# Mutating a nanobody against 7,8-dihydroneopterin aldolase

The target, 7,8-dihydroneopterin aldolase from Rhodobacterales: MLEQIYVKDYVCDAEIGVFESEYGLNQRLMFNITLDVDYSNVIRSDNLSDVLSYEIIIEAINKYLSEKRLNLLETLADNICNYCLLKREVKMIDIRIEKLDRINGSLGVRLVRRRE

The starting nanobody, numbered sequentially rather than by an antibody scheme: QVQLVESGGGLVQAGGSLRLSCAASGFTFSSFAMHWYRQAPGKEREWVAAIYRDPSDIHYADSVKGRFTISRDNAKNTVYLQMNSLKPEDTAVYYCNVKITKPGGPSYDYWGQGTQVTVSA

Here is the predicted structure of the unmutated complex.
């Protein structure tokens, strides 16, 4: 059985970008991330330890925003994808990361990765 | 309570050197990037340098590259700015800064009171 877990409109302040004007500034990043999760080999119960937590998505975001200042949204997205795909249950990740403070609107990247 | 206290400013002749220190308390120092900013009279505050939790992750404004060196001592909760080959244009109040971000929340900027650096011809 394939199920989806997701994070919608999750906003973090972060330091990111290649331009000198972006150093010393926090920018709002908005995350929209969906995982396709296969629970075919999991005994289902009303027990949190028996299911993949959507907290893995939050953990990935926090990890890669805190470890190092990154230049590119693409690098951040790729790091998050790789982290989530370490879990065997994850079959696909669809990630959109948007800068909210660069224009009147948003701009960003979208990455879709599937387990081979 | 977050506190940042700068020291080491003073009057120095052009070509001279100064070392600024910023003593930090009230947060887990080793978990956050530390920044230096400066503000010259009649100008807006400008970013100078940053050092992140990975100590090799260091960045400088173009105007100070090759002359200034940022470093940190996590055991002493202190960030430093070594300023060499000082120019009159470096005259400013220098501020230490930390940006503290809660997971999934806003960040907050914390500033010291600043230390004056004056570079005479």
């Amino acid at each position: 059985m394939l199920e989806q877990i997701y994070v919608k409109d999750y906003v973090c302040d972060a330091e990111i970008g290649v331009f000198e004007s972006e150093y010393g500034l926090n920018q709002r990043l908005m995350f929209n991330i969906t995982l396709d999760v296969d629970y075919s080999n999991v005994i289902r119960s009303d027990n949190l330890s028996d299911v993949l937590s959507y907290e893995i998505i939050i953990e990935a975001i926090n990890k890669y925003l805190s470890e190092k200042r990154l230049n590119l949204l693409e690098t951040l997205a790729d790091n998050i994808c790789n982290y989530c795909l370490l879990k065997r249950e994850v079959k696909m990740i669809d990630i959109r990361i948007e800068k909210l403070d660069r224009i009147n609107g948003s701009l960003g990247v979208r990455l879709v990765r599937r387990r081979e | 309570q977050v506190q940042l206290v700068e020291s080491g400013g003073g009057l120095v002749q052009a070509g001279g050197s100064l070392r600024l220190s910023c003593a930090a308390s009230g947060f887990t120092f080793s978990s956050f990037a530390m920044h230096w900013y400066r503000q010259a009279p009649g100008k807006e505050r400008e970013w100078v340098a940053a050092i992140y939790r990975d100590p090799s992750d260091i960045h400088y404004a173009d105007s100070v590259k090759g002359r200034f060196t940022i470093s940190r001592d996590n055991a002493k909760n202190t960030v430093y700015l070594q300023m060499n080959s000082l120019k009159p244009e470096d005259t400013a109040v220098y501020y230490c800064n930390v940006k503290i971000t809660k997971p999934g929340g806003p960040s907050y900027d914390y500033w010291g009171q600043g230390t004056q650096v004056t570079v005479s011809a």

All structures and binding effects described here are computed predictions, not measurements.

1. In CDR2, binder Arg53 hydrogen-bonds to target Ser66 and rests against Glu67, which binder Asp54 only grazes. True or false: would Arg53His/Asp54His favor binding? False; predicted binding is far worse than for the starting design. The variant has no reliable placement on the target. Histidine may be too short to replace arginine's contacts, though either mutation could be responsible.

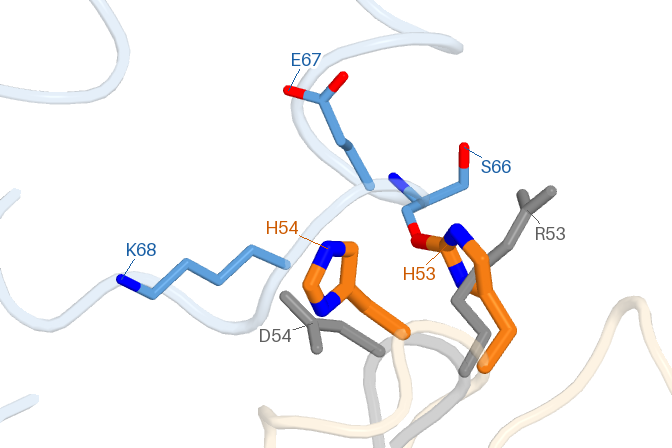
Arg53His/Asp54His near target Ser66, Glu67 and Lys68, with old side chains gray, new ones orange and target residues blue. These views use one predicted model apiece and draw its polar contacts as dashes; a bond that most other predictions lack is treated as absent in the text.

2. In CDR3, the backbone of binder Gly104 hydrogen-bonds to target Tyr10. Binder Ser107 lies against target Asp13, bonding to it through both backbone and side chain, and also bonds to Asn26. Would you expect Gly104Tyr/Ser107His to improve, impair or maintain binding? It is predicted to impair binding severely. No dependable complex emerges, perhaps because rings crowd a segment where small residues approach the target closely.

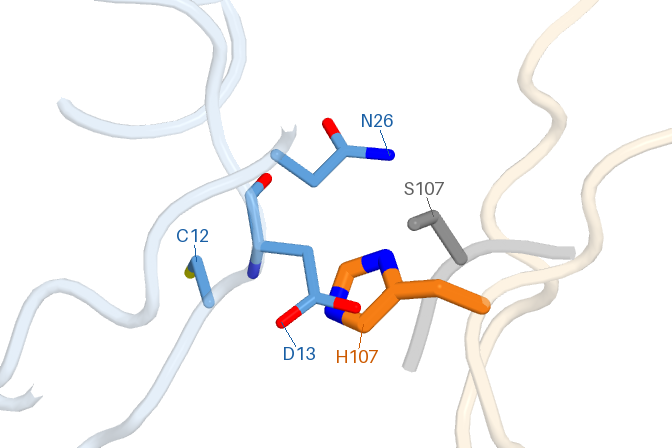
Ser107His, overlaid on the earlier design's pose, with target Cys12, Asp13 and Asn26.

3. Is binding enhanced by Gly104Leu/Ser107Gln, which replaces the same binder partners of target Tyr10, Asp13 and Asn26? No, it is predicted to be greatly diminished. The binding arrangement is again uncertain. Glutamine can still form hydrogen bonds, so added size or the loss of glycine's backbone freedom may matter more than polarity.

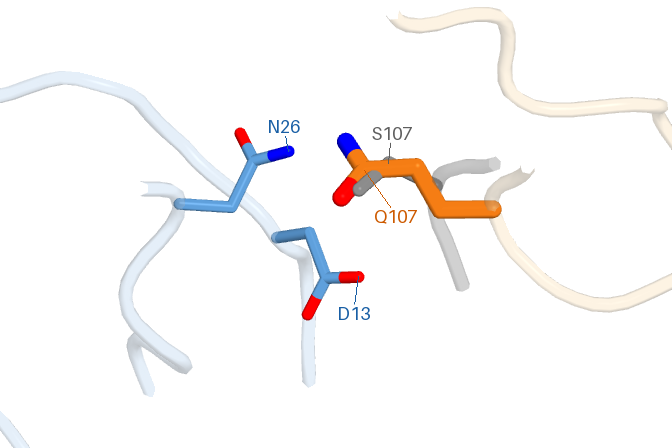
Ser107Gln, overlaid on the earlier design's pose, with target Asp13 and Asn26.

4. Binder Tyr52 lies against target Glu15 and Arg69 and hydrogen-bonds to both, while binder Pro103 touches target Asn62. True or false: would Tyr52Val/Pro103Ile favor binding? False; it is expected to disfavor binding strongly. The new contacts cannot be assigned reliably. Valine lacks tyrosine's reach and hydroxyl, and removing proline may also loosen CDR3.

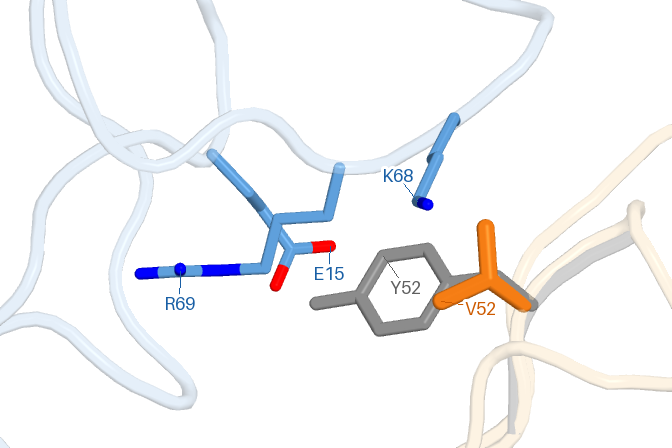
Tyr52Val, overlaid on the earlier design's pose, with target Glu15, Lys68 and Arg69.

5. Tyr52Arg/Gly104Ser replaces the binder ring beside target Glu15 and Arg69 and the glycine bonded to target Tyr10. Does it improve, impair or maintain predicted binding? It is expected to impair binding greatly. No convincing placement results. Arginine could pair with target Glu15, but might be repelled by Lys68 and Arg69, and the serine's effect cannot be separated out.

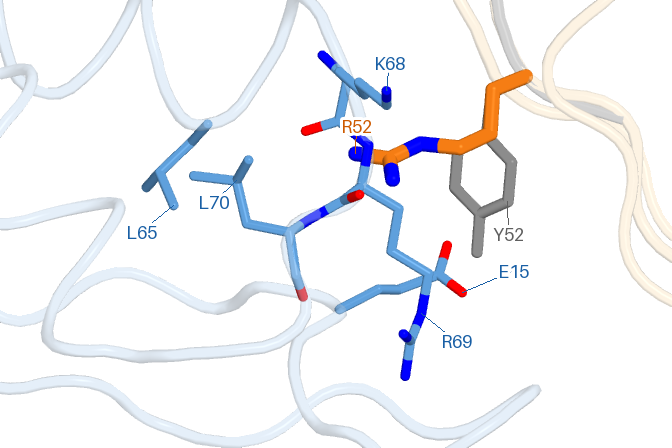
Tyr52Arg, overlaid on the earlier design's pose, with target Glu15, Leu65, Lys68, Arg69 and Leu70.

6. Binder Ile58 in CDR2 and Ile100 in CDR3 have no consistent contact with the target. Is binding enhanced by Ile58Thr/Ile100Asp? No, modelled binding is diminished. The complex becomes uncertain, which direct contacts do not explain. One or both isoleucines may support the binder's loops in a way that polar replacements cannot.

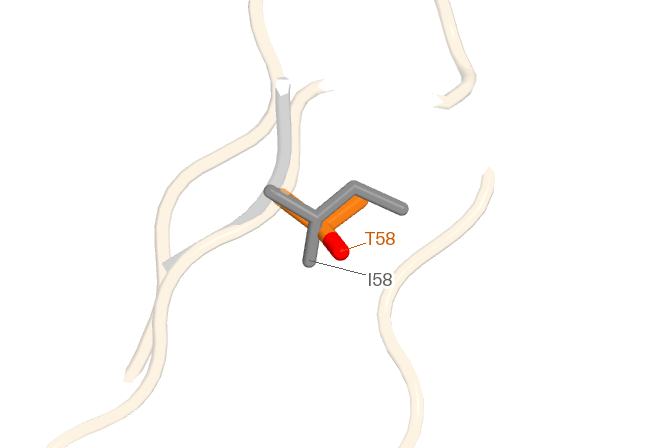
Ile58Thr, with no target residue close enough to be drawn.

7. Binder Pro103 meets target Asn62, and binder Ser107 bonds to target Asp13 and Asn26. True or false: would Pro103Ile/Ser107Tyr favor binding? False; computed binding is much poorer. There is no trustworthy picture of the new interface. Tyrosine may be too large for serine's place, or the loop may need proline's stiffness.

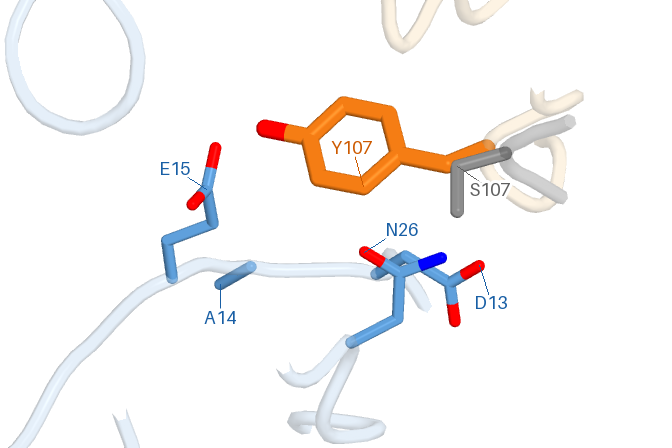
Ser107Tyr with target Asp13, Ala14, Glu15 and Asn26.

8. In CDR1, binder His35 hydrogen-bonds to target Glu15. Would you expect His35Leu to improve, impair or maintain binding? It is predicted to impair binding severely. This mutation alone leaves the nanobody without a clear placement. Leucine's side chain cannot hydrogen-bond, so it probably leaves the target carboxylate facing a nonpolar group where it had a partner.

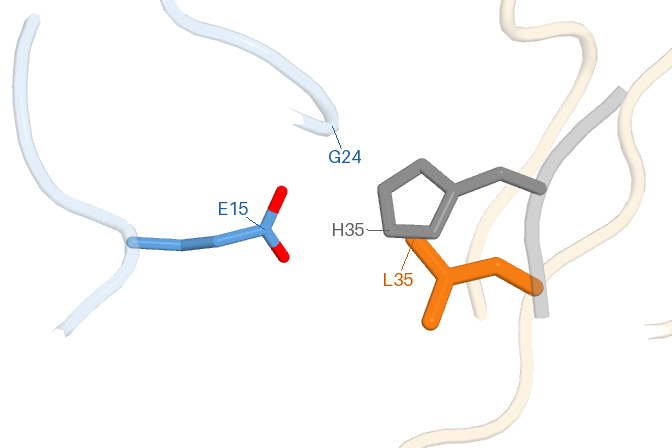
His35Leu with target Glu15 and Gly24.

9. Binder Pro106 in CDR3 only brushes target Asp13. Is binding enhanced by Pro106Lys? Yes, it is predicted to be enhanced, and this variant becomes the working design. Lys106 itself hardly touches target Asp13, but binder Gly105 gains a backbone-to-backbone hydrogen bond with that residue, and binder Asp62 settles against target Glu20. Binder Ser107 loses its side-chain bonds to target Asp13 and Asn26, and binder Arg53 its packing with target Glu67. Removing proline plausibly frees the loop to pair with the target strand.

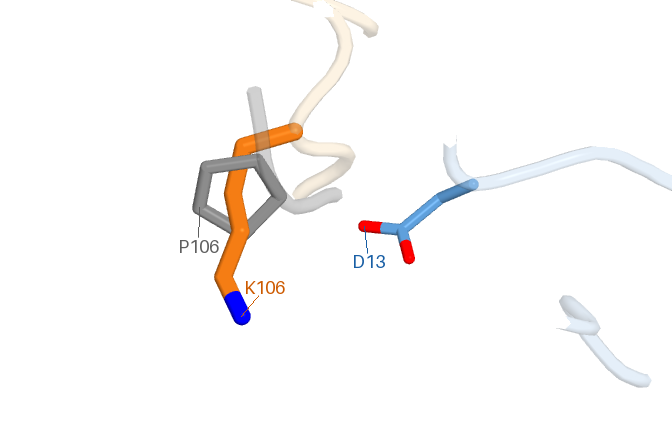
Pro106Lys with target Asp13.

10. In the working design, binder Tyr52 bonds to target Glu15 and rests against Glu15 and Arg69. True or false: would Tyr52Ile favor binding? False; it is predicted to disfavor binding heavily. No reliable complex is found. With only one residue changed, the result suggests that hydrophobicity is not enough here, and that a broad ring is needed to span the target's long side chains.

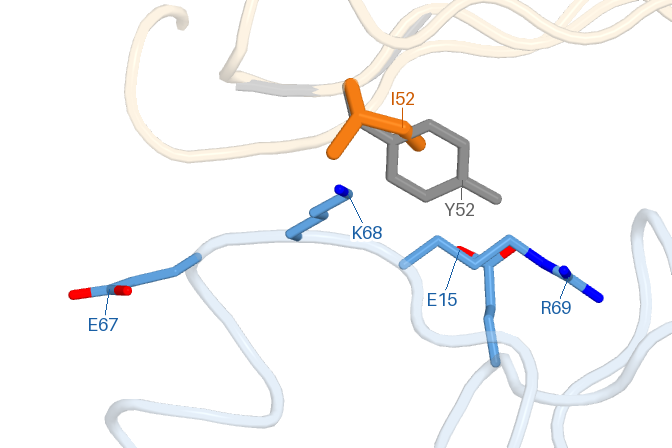
Tyr52Ile, overlaid on the earlier design's pose, with target Glu15, Glu67, Lys68 and Arg69.

11. Tyr52Trp/His59Trp replaces that same tyrosine along with binder His59, which lies against target Tyr23. Does it improve, impair or maintain predicted binding? It is predicted to improve binding, and both mutations join the working design. Trp52 gives up the hydrogen bond but covers target Glu15, Ser66, Lys68 and Arg69, while Trp59 spans target Tyr23 and Arg69. Binder Arg53 gains packing with target Ser66 and Glu67, as does binder Asp57 with target Lys68, although binder Tyr37 loses its packing with target Gly24. Broader contact across CDR2 probably outweighs the losses.

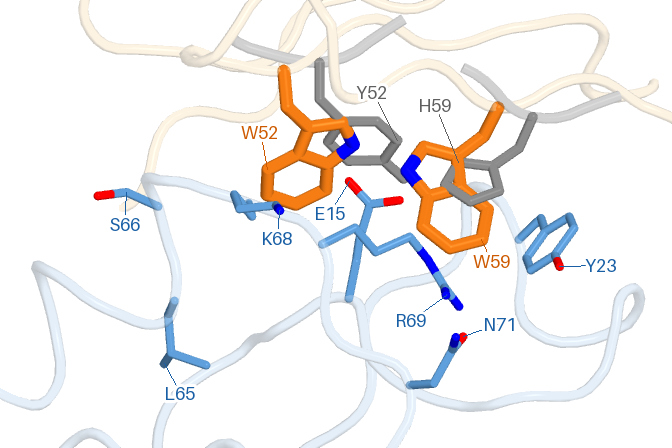
Tyr52Trp/His59Trp with target Glu15, Tyr23, Leu65, Ser66, Lys68, Arg69 and Asn71.

12. Binder Lys106 makes only glancing contact with target Asp13. Is binding enhanced by the reversal Lys106Pro, now that the tryptophans are present? No, predicted binding falls sharply. Proline makes the same glancing contact, but binder Gly105 loses its backbone bond to target Asp13, and binder Lys99 its packing with target Gly24. New contacts from binder Gly104 to target Tyr10 and binder Trp52 to target Glu67 do not compensate. Position 106 appears to act through loop shape.

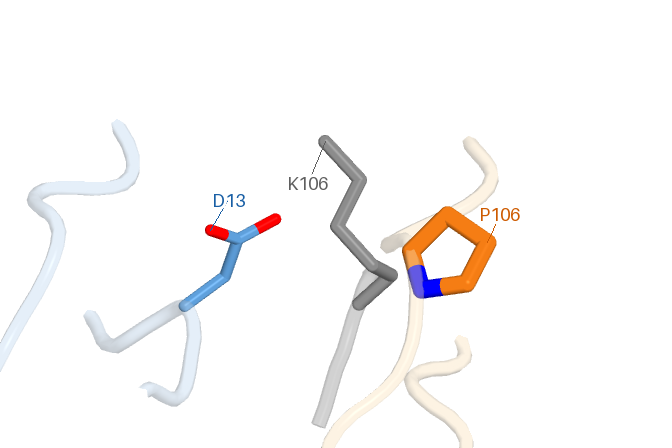
Lys106Pro with target Asp13.

13. Binder Asp57 rests against target Lys68 and bonds to the backbone of Arg69, while binder Ser107 holds target Asp13 through packing and a backbone hydrogen bond. True or false: would Asp57Ser/Ser107Ala favor binding? True; computed binding is better, and both mutations are carried forward. The new residues keep all those contacts, and binder Asp54 now lies against target Lys68. Smaller side chains may allow a closer fit, and the hydroxyl at 107 has already lost its target partners, but neither mutation can be credited alone.

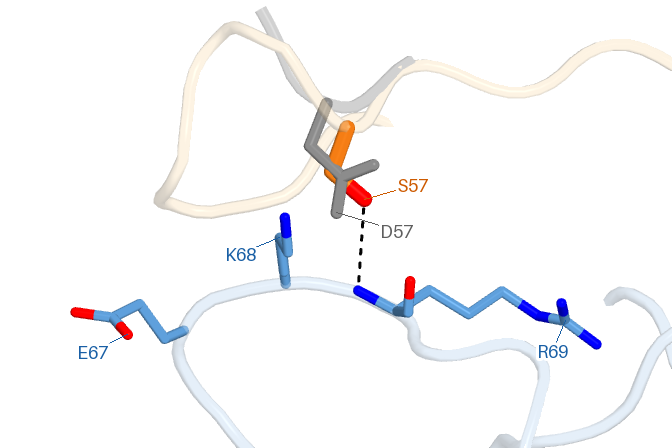
Asp57Ser with target Glu67, Lys68 and Arg69.

14. Binder Thr101 and Lys106 each just skim target Asp13. Would you expect Thr101Ser/Lys106Leu to improve, impair or maintain binding? It is predicted to impair binding greatly. The variant cannot be placed with confidence, and such faint contacts do not explain why. Threonine's branching may brace CDR3, or lysine's charge may suit the acidic target surface nearby.

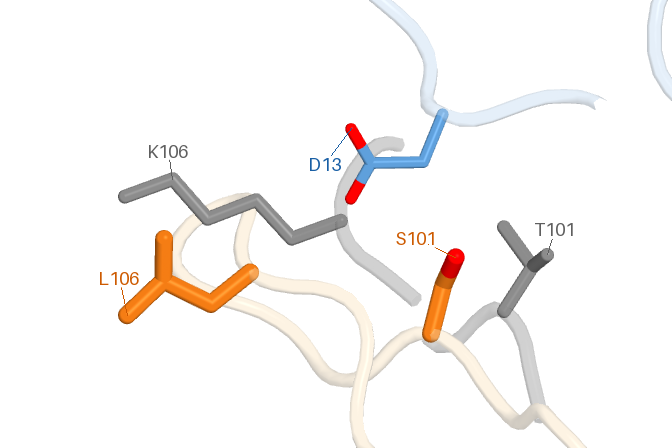
Thr101Ser/Lys106Leu, overlaid on the earlier design's pose, with target Asp13.

15. Binder Trp52 covers target Glu15, Ser66, Lys68 and Arg69, and binder Trp59 meets target Tyr23 and Arg69. Is binding enhanced by Trp52Tyr/Trp59His? No, it is expected to be diminished. Tyr52 recovers the bond to target Glu15 but no longer reaches Ser66. His59 keeps both target neighbors, and binder Tyr37 regains packing with target Gly24. Greater aromatic surface seems to be worth more than the recovered contacts.

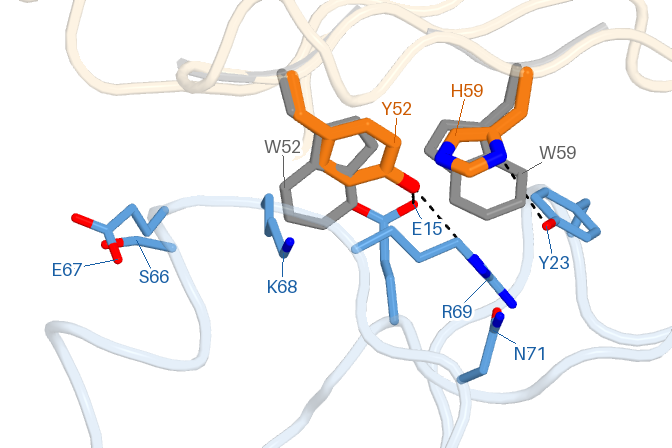
Trp52Tyr/Trp59His with target Glu15, Tyr23, Ser66, Glu67, Lys68, Arg69 and Asn71.

16. Binder Gly105 pairs its backbone with that of target Asp13. True or false: would Gly105Gln favor binding? False; modelled binding is worse. Gln105 makes no lasting target contact. Binder Trp52 and Asp54 now press against target Glu67, the aspartate bringing two negative charges close. The lost backbone bond and this repulsion may both contribute.

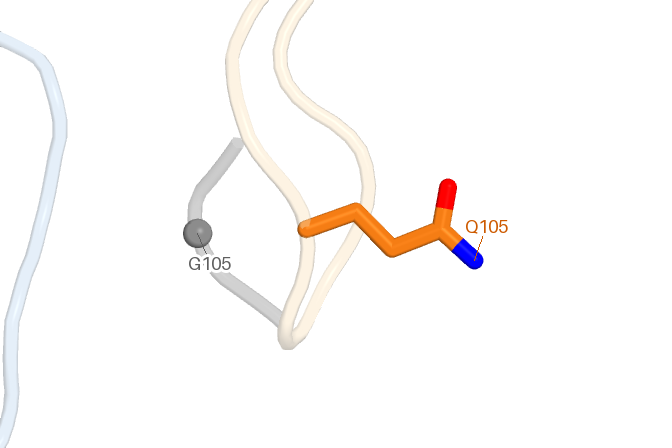
Gly105Gln, with the old binder overlaid on the new pose and no target residue close enough to be drawn.

17. Gly105Pro replaces the same backbone partner of target Asp13. Does it improve, impair or maintain predicted binding? It is expected to impair binding. Pro105 retains a backbone bond with target Asp13 and adds contact with Cys12, so the contacts do not account for the decline. The loop may prefer a conformation that glycine adopts more easily.

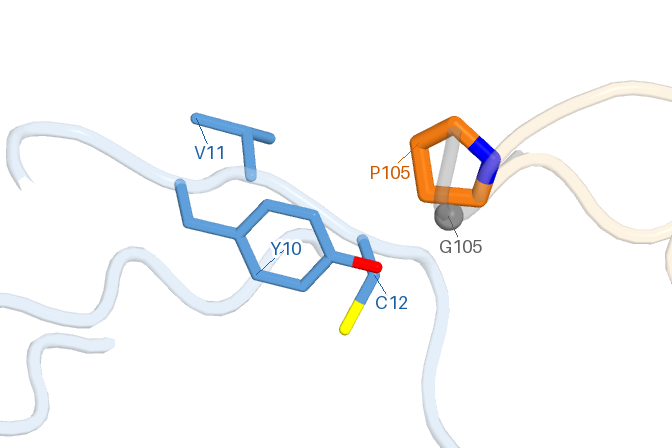
Gly105Pro with target Tyr10, Val11 and Cys12.

18. Binder Trp59 lies against target Tyr23 and Arg69. Is binding enhanced by Trp59Thr? No, predicted binding is essentially unaltered, and the working design keeps Trp59. Threonine still touches target Tyr23 but not Arg69, and binder Lys99 loses contact with target Glu15. A large ring seems dispensable at 59, which hints that Trp52 is the more important tryptophan, although Tyr52Trp is never tested alone.

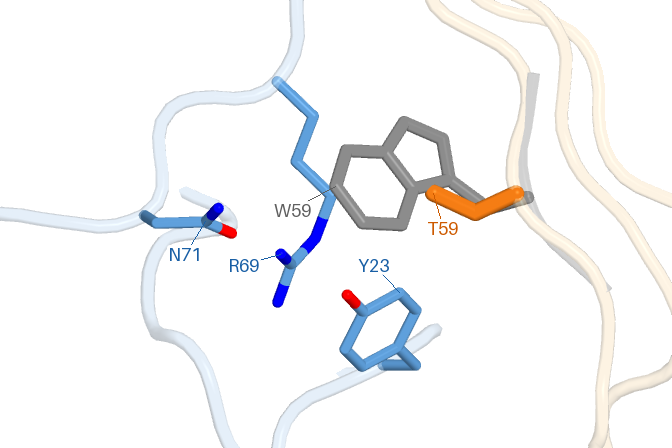
Trp59Thr with target Tyr23, Arg69 and Asn71.

The best design overall carries Tyr52Trp/Asp57Ser/His59Trp/Pro106Lys/Ser107Ala. It is predicted to bind far better than the starting nanobody, and its interface is modelled with confidence.

Its sequence: QVQLVESGGGLVQAGGSLRLSCAASGFTFSSFAMHWYRQAPGKEREWVAAIWRDPSSIWYADSVKGRFTISRDNAKNTVYLQMNSLKPEDTAVYYCNVKITKPGGKAYDYWGQGTQVTVSA

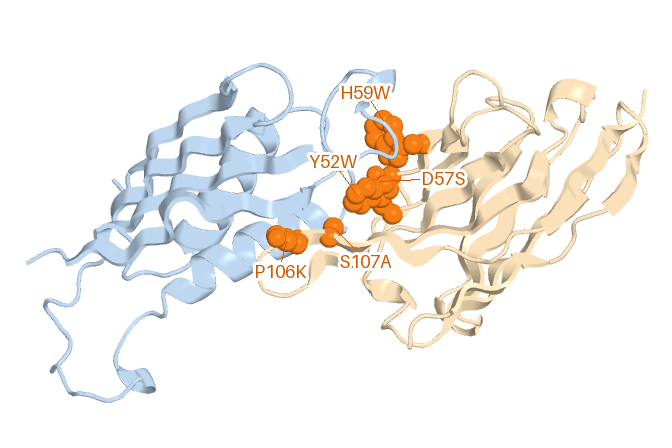
The whole final complex, with the target pale blue, the binder pale orange and side chains that differ from the start as orange spheres.

Against this target, the predictions favor a broad aromatic side chain at binder position 52, covering target Glu15, Ser66, Lys68 and Arg69, and a hydrogen-bonding histidine at 35 to partner target Glu15. Nearby, the best design has Arg53 bonded to target Ser66 and a small polar Ser57 bonded to the backbone of target Arg69. Binder position 59, against target Tyr23, accepts either tryptophan or threonine. Binder Tyr37, Trp47, Asp62 and Lys99 meet the target around Glu20, Tyr23 and Gly24, but their preferences are untested.

In CDR3, the predictions favor a loop whose backbone can bond to target Asp13, with glycine at 105, lysine rather than proline at 106, and a small residue such as alanine at 107. They disfavor leucine at 35, the nonaromatic replacements tried at 52, and glutamine or proline at 105. Paired mutations also argue, less specifically, against bulk at 104 and 107, histidines at 53 and 54, polar replacements for Ile58 and Ile100, and serine at 101 combined with leucine at 106.